Client: The target is a ketosteroid isomerase-like protein from Alphaproteobacteria: MLAATLAAAGLAQRVAAQPAAVPPALGQHVAAYSAAWGSRDPARIPALHTADTVFDLRVDGETPAVGRQAAQAQFARILRDNPGYASTVGKVGFGPDFVVIEYTIAMDPAVPFALGRFCYQPTGVAYTVPAIDVIRFREGLVSEKVTFLDTEVIRANSRDTVALKAGR

The starting design is an 88-residue minibinder: MDVDAYRMTYEVAISAEELDELVERIKDRLAEHGVDLSNVMVFADRADLDEGSVVFIEVFYMITEDDGDVDIDEVLDSLDELIDEVED

Predicted starting complex, target first:
């Protein structure tokens, strides 16, 4: 427990110039959440979210998913659009009830996919995209997840990028 | 060469058997309006949670100069009508 918590919270050594103790429960919640994503089963992730959760994929043109059902649909979309999805954690910062995770996403899309205002045409060559999550917890469950990622890296690694036309 | 890309999402309460049928009907409607099905992807995710069951459907398609004169407004109206019929 402590060794695994310290390994996961090895991230606490990156918290500010005056390190504060990582709440033990928060480190455990982050580990459980990361394991759910590692399963690549988007149906397992909503169980770790509050019923009123918000998943805000903060890319211009994306609408926040409100509630676990909508969040699950977005998780499924992310994993579907990128069959090679994997994340590599870099720096982690802990607040009282939230975590900031700097990480990279392994990208290996096989077909065109939509993100924000664009359709990206993959080249077939895998790449990585830097990202930041801000994840807020309430009673051990994710109440809000905000994701920023570098869409210019996606564009630079795409054969072509086409603007999405207005639908409904 | 110009490509127009469209993404539409629907939220419906249907069974798994009804979902397979709906996906095929969506593709049929797109083909009826001249959309090349090789440029169509229809995705569905069923969320069965304590708050209920729902299916989110995403229809993504591209229209090229080779597809001729596709009337996008008629496509959108036709898909909306189809979704309305399923929820009746």
């Amino acid at each position: 427990m402590l060794a695994a918590t310290l390994a996961a919270a090895g991230l606490a050594q990156r918290v500010a110039a005056q390190p504060a103790a990582v709440p033990p429960a928060l480190g455990q919640h982050v580990a459980a959440y990361s394991a759910a994503w590692g399963s690549r089963d988007p149906a397992r992730i909503p169980a770790l979210h509050t019923a009123d959760t918000v998943f805000d994929l903060r890319v211009d043109g994306e609408t926040p998913a409100v509630g676990r059902q909508a969040a699950q649909a977005q998780f499924a979309r992310i994993l579907r659009d990128n069959p090679g999805y994997a994340s590599t954690v870099g720096k982690v910062g802990f607040g009282p009830d939230f975590v900031v995770i700097e990480y990279t996403i392994a990208m290996d899309p096989a077909v065109p996919f939509a993100l924000g205002r664009f359709c990206y045409q993959p080249t077939g060559v895998a790449y990585t995209v830097p990202a930041i999550d801000v994840i807020r917890f309430r009673e051990g469950l994710v109440s809000e997840k905000v994701t920023f990622l570098d869409t210019e890296v996606i564009r630079a690694n795409s054969r072509d990028t086409v603007a999405l036309k207005a639908g409904r | 060469m110009d490509v127009d890309a469209y993404r539409m999402t629907y939220e419906v309460a249907i069974s798994a058997e009804e979902l397979d049928e709906l996906v095929e009907r969506i593709k049929d409607r797109l083909a009826e309006h001249g959309v090349d099905l090789s440029n169509v992807m229809v995705f569905a995710d069923r969320a069965d949670l304590d708050e209920g069951s729902v299916v989110f459907i995403e229809v993504f398609y591209m229209i090229t100069e080779d597809d001729g004169d596709v009337d996008i407004d008629e496509v959108l109206d036709s898909l909306d009508e189809l979704i309305d019929e399923v929820e009746d």

Where does it sit?

Consultant: Its sheet and a loop cover a helical patch including target R68, Q69, Q72 and R80, and reach target P112 and C119. Its first strand pairs with the backbone of target K165, and its second helix meets target R168. All structures and outcomes here are computed predictions, untested by experiment.

Client: In the model, does F60L tighten or loosen the complex?

Consultant: It tightens the modelled complex and gives us the working design. On the third strand, phenylalanine lies against target P112 and C119; leucine keeps C119 and trades P112 for F113. Binder A5 also gains target V162, and binder R7 gains target A114 and L164. The smaller side chain may let the first strand settle closer.

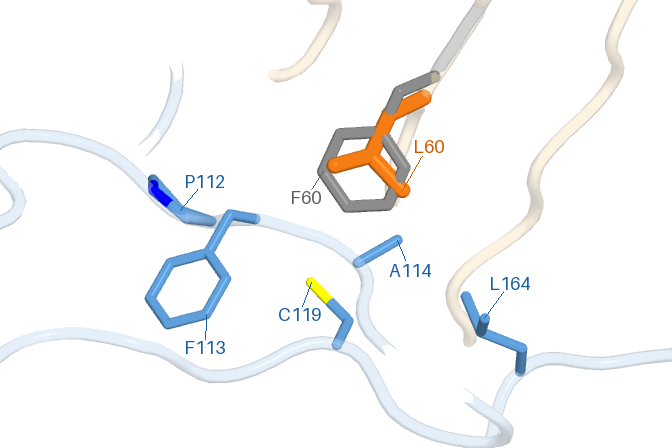
F60L beside target P112, F113 and C119, with the old side chain gray, the new one orange and target residues blue. In every panel, a dashed line is a polar contact in that particular model; the description keeps to bonds found in a majority of the models.

Client: Does E58N cost us any binding?

Consultant: Yes, predicted binding drops. This third-strand glutamate forms a salt bridge with target R80, which the shorter, neutral asparagine only grazes. New bridges elsewhere, from binder R7 and D45 to target E62 and R80 respectively, apparently cannot compensate.

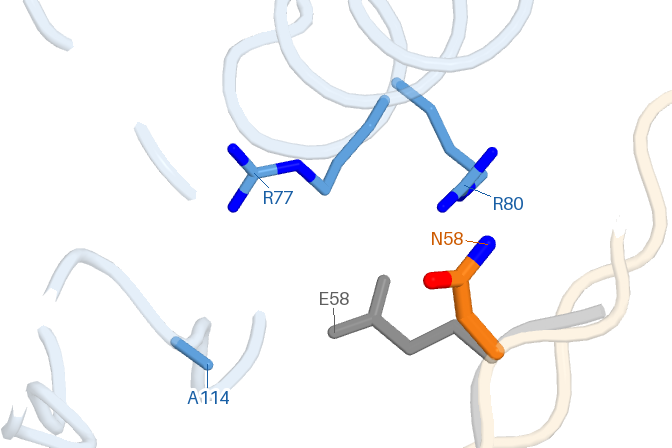
E58N with target R77, R80 and A114.

Client: Is E51Q beneficial, detrimental or neutral?

Consultant: Detrimental, by prediction. The loop glutamate pairs with target R68, whereas glutamine finds no lasting partner, and binder F56 loses target A70. The two side chains are similar in size, so the charge is probably what matters.

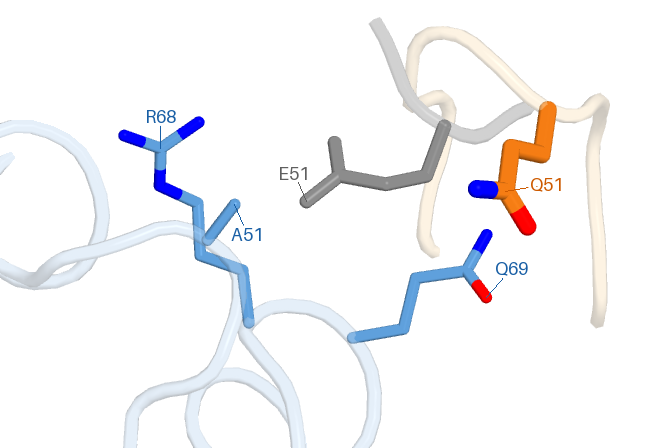
E51Q with target R68 and Q69.

Client: Following Y6H, how does the binder compare with the working design?

Consultant: It is predicted to bind comparably, so we keep tyrosine. Either ring rests against target K165 from the first strand, suggesting that a smaller one suffices.

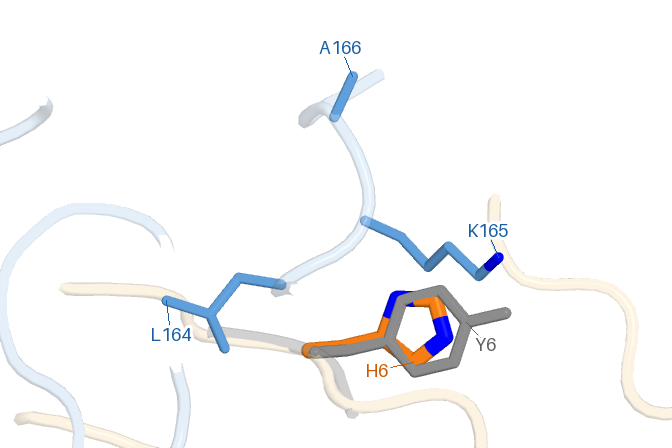
Y6H with target L164, K165 and A166.

Client: Does A47L tighten or loosen the complex?

Consultant: It loosens the modelled complex greatly. The second-strand alanine sits against target Q69, while leucine meets target Q72 instead. Binder R46 loses its backbone hydrogen bond to that Q72, and binder L49 leaves target P46 and R68. Despite new contacts elsewhere, the extra bulk seems to dislodge the neighboring loop.

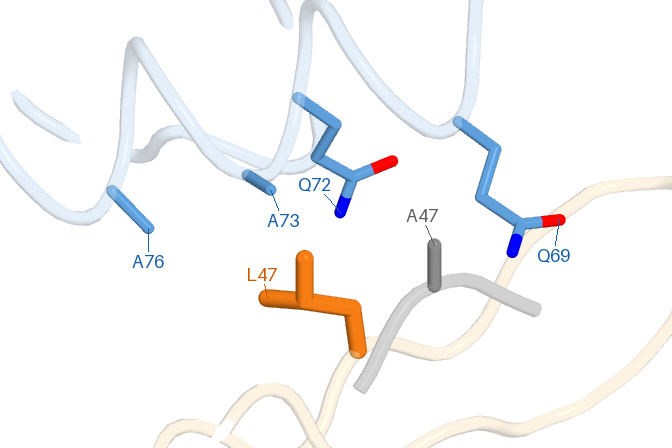
A47L with target Q69, Q72 and A73.

Client: Is there a binding cost to Y6F?

Consultant: No, predicted binding holds, though without a gain worth carrying forward. Phenylalanine touches target K165 as tyrosine and histidine do, so the hydroxyl looks dispensable.

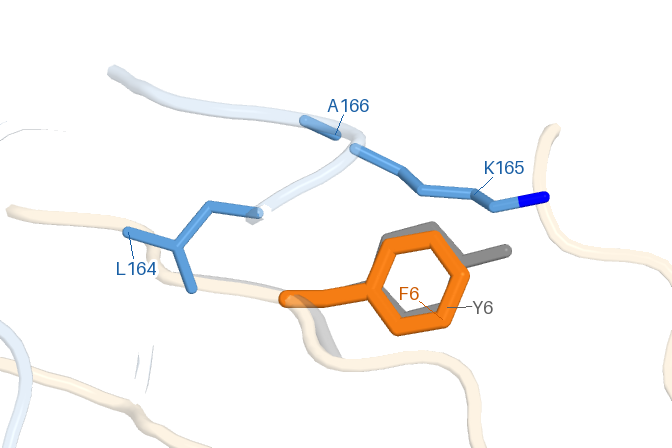
Y6F with target L164, K165 and A166.

Client: Which label fits A5D: beneficial, detrimental or neutral?

Consultant: Strongly detrimental in the model. This first-strand alanine nestles against target C119 and V162 while its backbone hydrogen-bonds to that of target K165. With aspartate, the binder cannot be placed reliably, so its contacts are unknown. Burying a charge in that snug, nonpolar spot is a plausible cause.

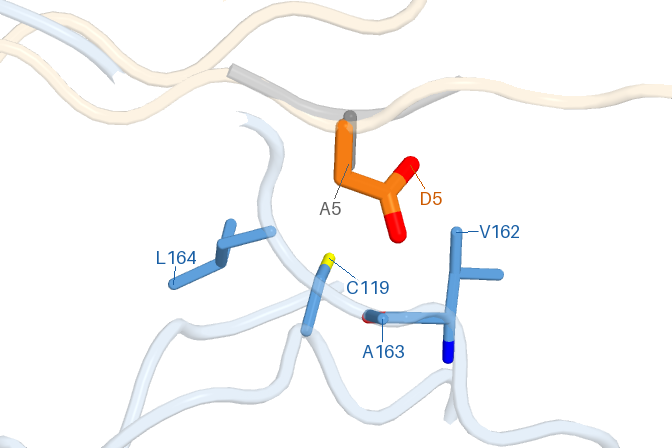
A5D laid onto the earlier design's pose, with target C119, V162 and L164.

Client: How does the L60W design compare with the working design?

Consultant: Its predicted binding is far worse. Tryptophan keeps target C119 but exchanges F113 for A114. Binder A5 loses target C119 and V162, and binder R7 loses target A114. With leucine also beating phenylalanine, large rings here appear to crowd the first strand away.

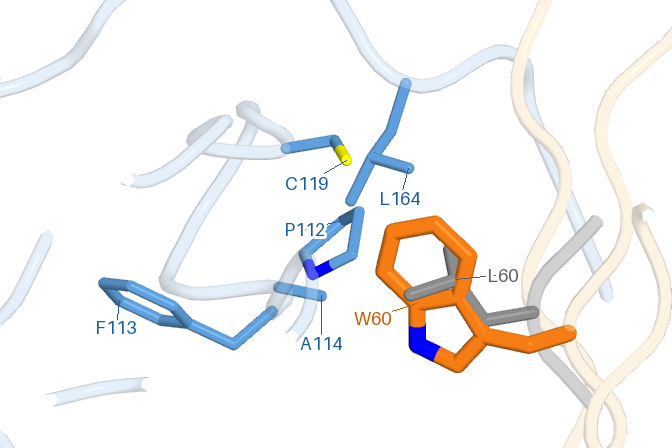
L60W with target F113, A114 and C119.

Client: Does D4E make the complex tighter or looser?

Consultant: Neither; modelled binding is about the same, and aspartate stays. Both first-strand residues lean on target K165, but glutamate lacks the salt bridge, which suggests that this bridge contributes little.

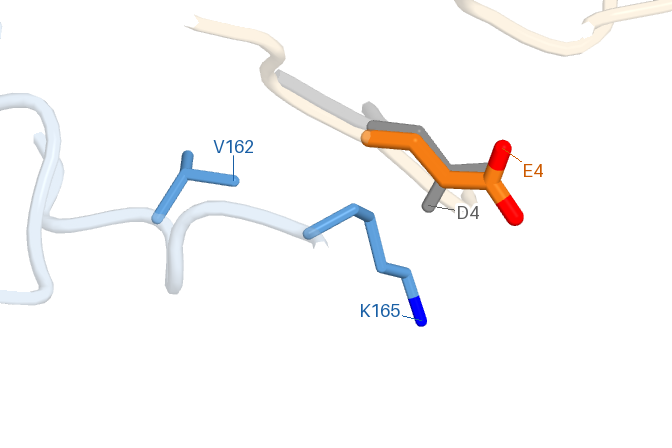
D4E with target V162 and K165.

Client: Do we give up any binding with G52S?

Consultant: Yes, the model predicts a loss. The loop glycine's backbone hydrogen-bonds to target Q69, which serine merely brushes. Other contacts shift too, with binder R46 losing its bond to target Q72. Glycine allows backbone angles that other residues disfavor, and this loop may need them.

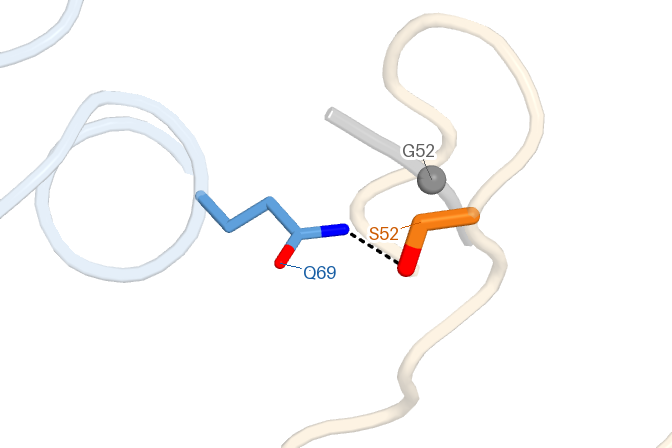
G52S with target Q69.

Client: Would you call D73N beneficial, detrimental or neutral?

Consultant: Neutral in the prediction, and it is not retained. Neither residue at this second-helix position holds a contact with the target, which fits that outcome.

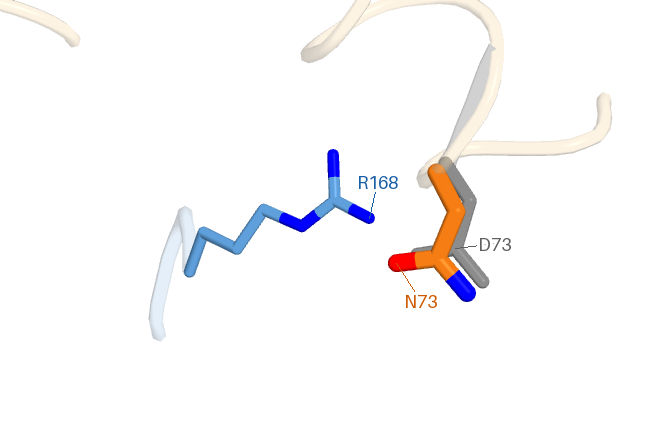
D73N with target R168.

Client: After M8D, how does binding compare with the working design?

Consultant: It is predicted to be better, so M8D joins F60L. The first-strand methionine skims target G167 and R168. Aspartate has no persistent partner, and binder A5 loses target C119, so the contacts do not explain the gain. Longer-range attraction to target R168 is one possibility.

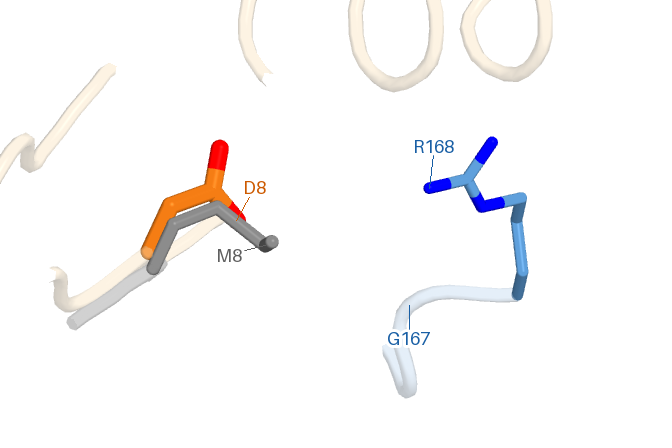
M8D with target G167 and R168.

Client: With M8D in place, does D4E tighten or loosen the complex?

Consultant: Again neither, in the model. Glutamate still touches target K165 without aspartate's salt bridge. Binder V3 picks up target V162 to no evident benefit, and the working design keeps D4.

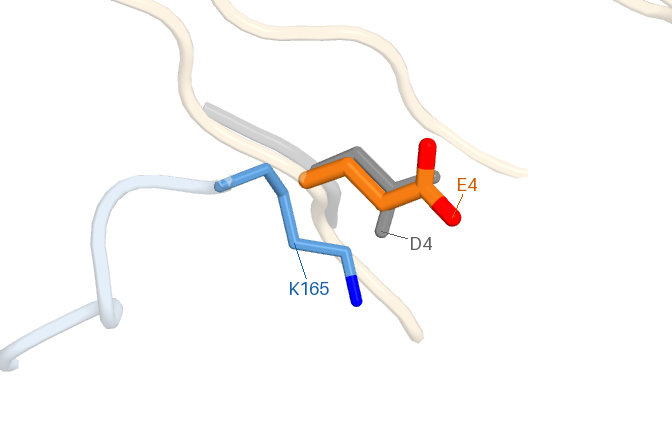
D4E with target K165.

Client: Does D77S cost us anything?

Consultant: No, computed binding holds, although we keep aspartate. Serine gives up a salt bridge from the second helix to target R168, and binder L76 loses that arginine too. These contacts may be exposed to water, which would reduce their worth.

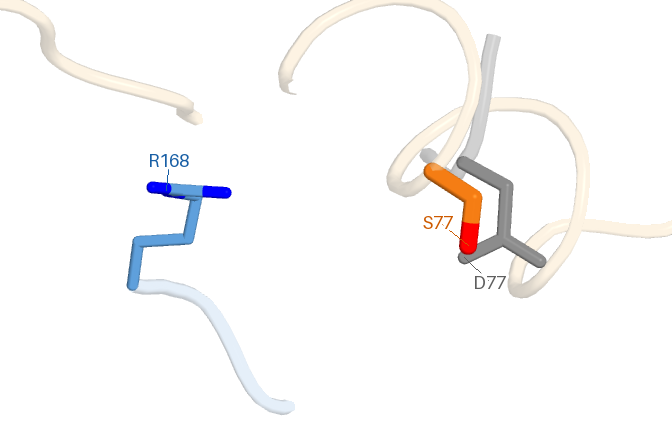
D77S with target R168.

Client: Choose a label for D45Y: beneficial, detrimental or neutral.

Consultant: Beneficial, as modelled, and the mutation enters the working design. The second-strand aspartate hydrogen-bonds to target Q72 and touches A76. Tyrosine does both and also spreads against target P42, Q72 and A73, probably helping by covering more surface. Salt bridges form from binder R7 to target E62 and from binder E58 to target R77, and binder M41 meets target V111, though binder R46 loses its bond to target Q72.

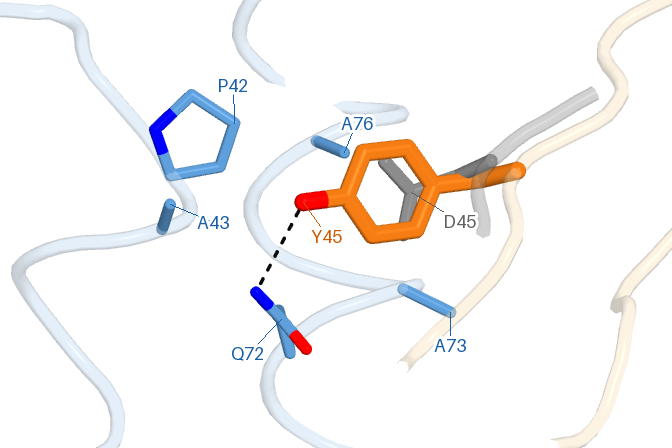
D45Y with target P42, Q72, A73 and A76.

Client: Following D77I, how does the binder compare with the working design?

Consultant: Expected binding is comparable, so the mutation is left out. The salt bridge to target R168 disappears, isoleucine finds no stable replacement, and binder L76 leaves target G167. As with serine, the bridge seems expendable.

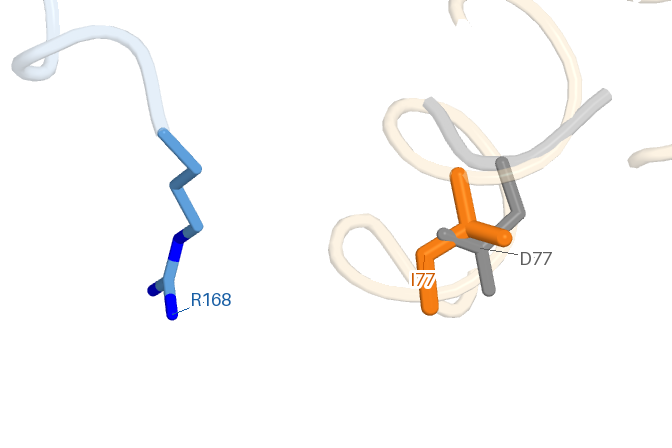
D77I with target R168.

Client: Which design comes out best overall?

Consultant: M8D/D45Y/F60L, which has a confidently modelled interface and is predicted to bind far better than the start: MDVDAYRDTYEVAISAEELDELVERIKDRLAEHGVDLSNVMVFAYRADLDEGSVVFIEVLYMITEDDGDVDIDEVLDSLDELIDEVED

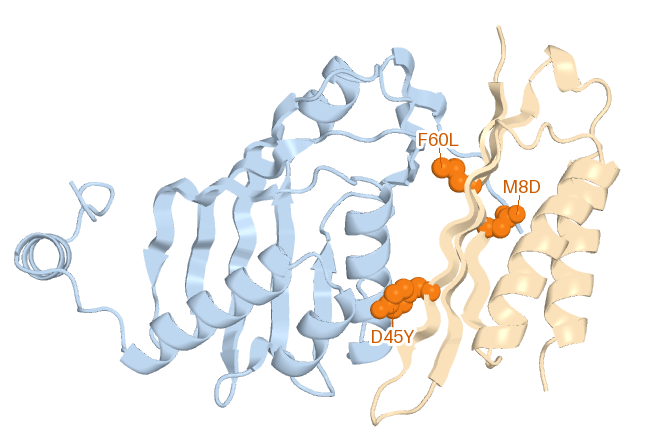
The final complex, with the target pale blue, the binder pale orange and the side chains of M8D/D45Y/F60L as orange spheres.

Client: So what does this target want from a binder?

Consultant: The predictions favor nonpolar side chains sized to their spaces: leucine at binder position 60 against target F113 and C119, tyrosine at binder position 45 across target P42, Q72, A73 and A76, and alanine at binder positions 5 and 47. They also favor binder E51 and E58 facing target R68 and R80, binder G52 bonding to target Q69, and, for less clear reasons, binder D8.

Binder position 6 accepts each ring tried, and positions 4, 73 and 77 tolerate their substitutions. In the binder, the models argue against aspartate at 5, a bulky residue at 47, large rings at 60, replacing the glycine at 52, or removing the charge at 51 or 58.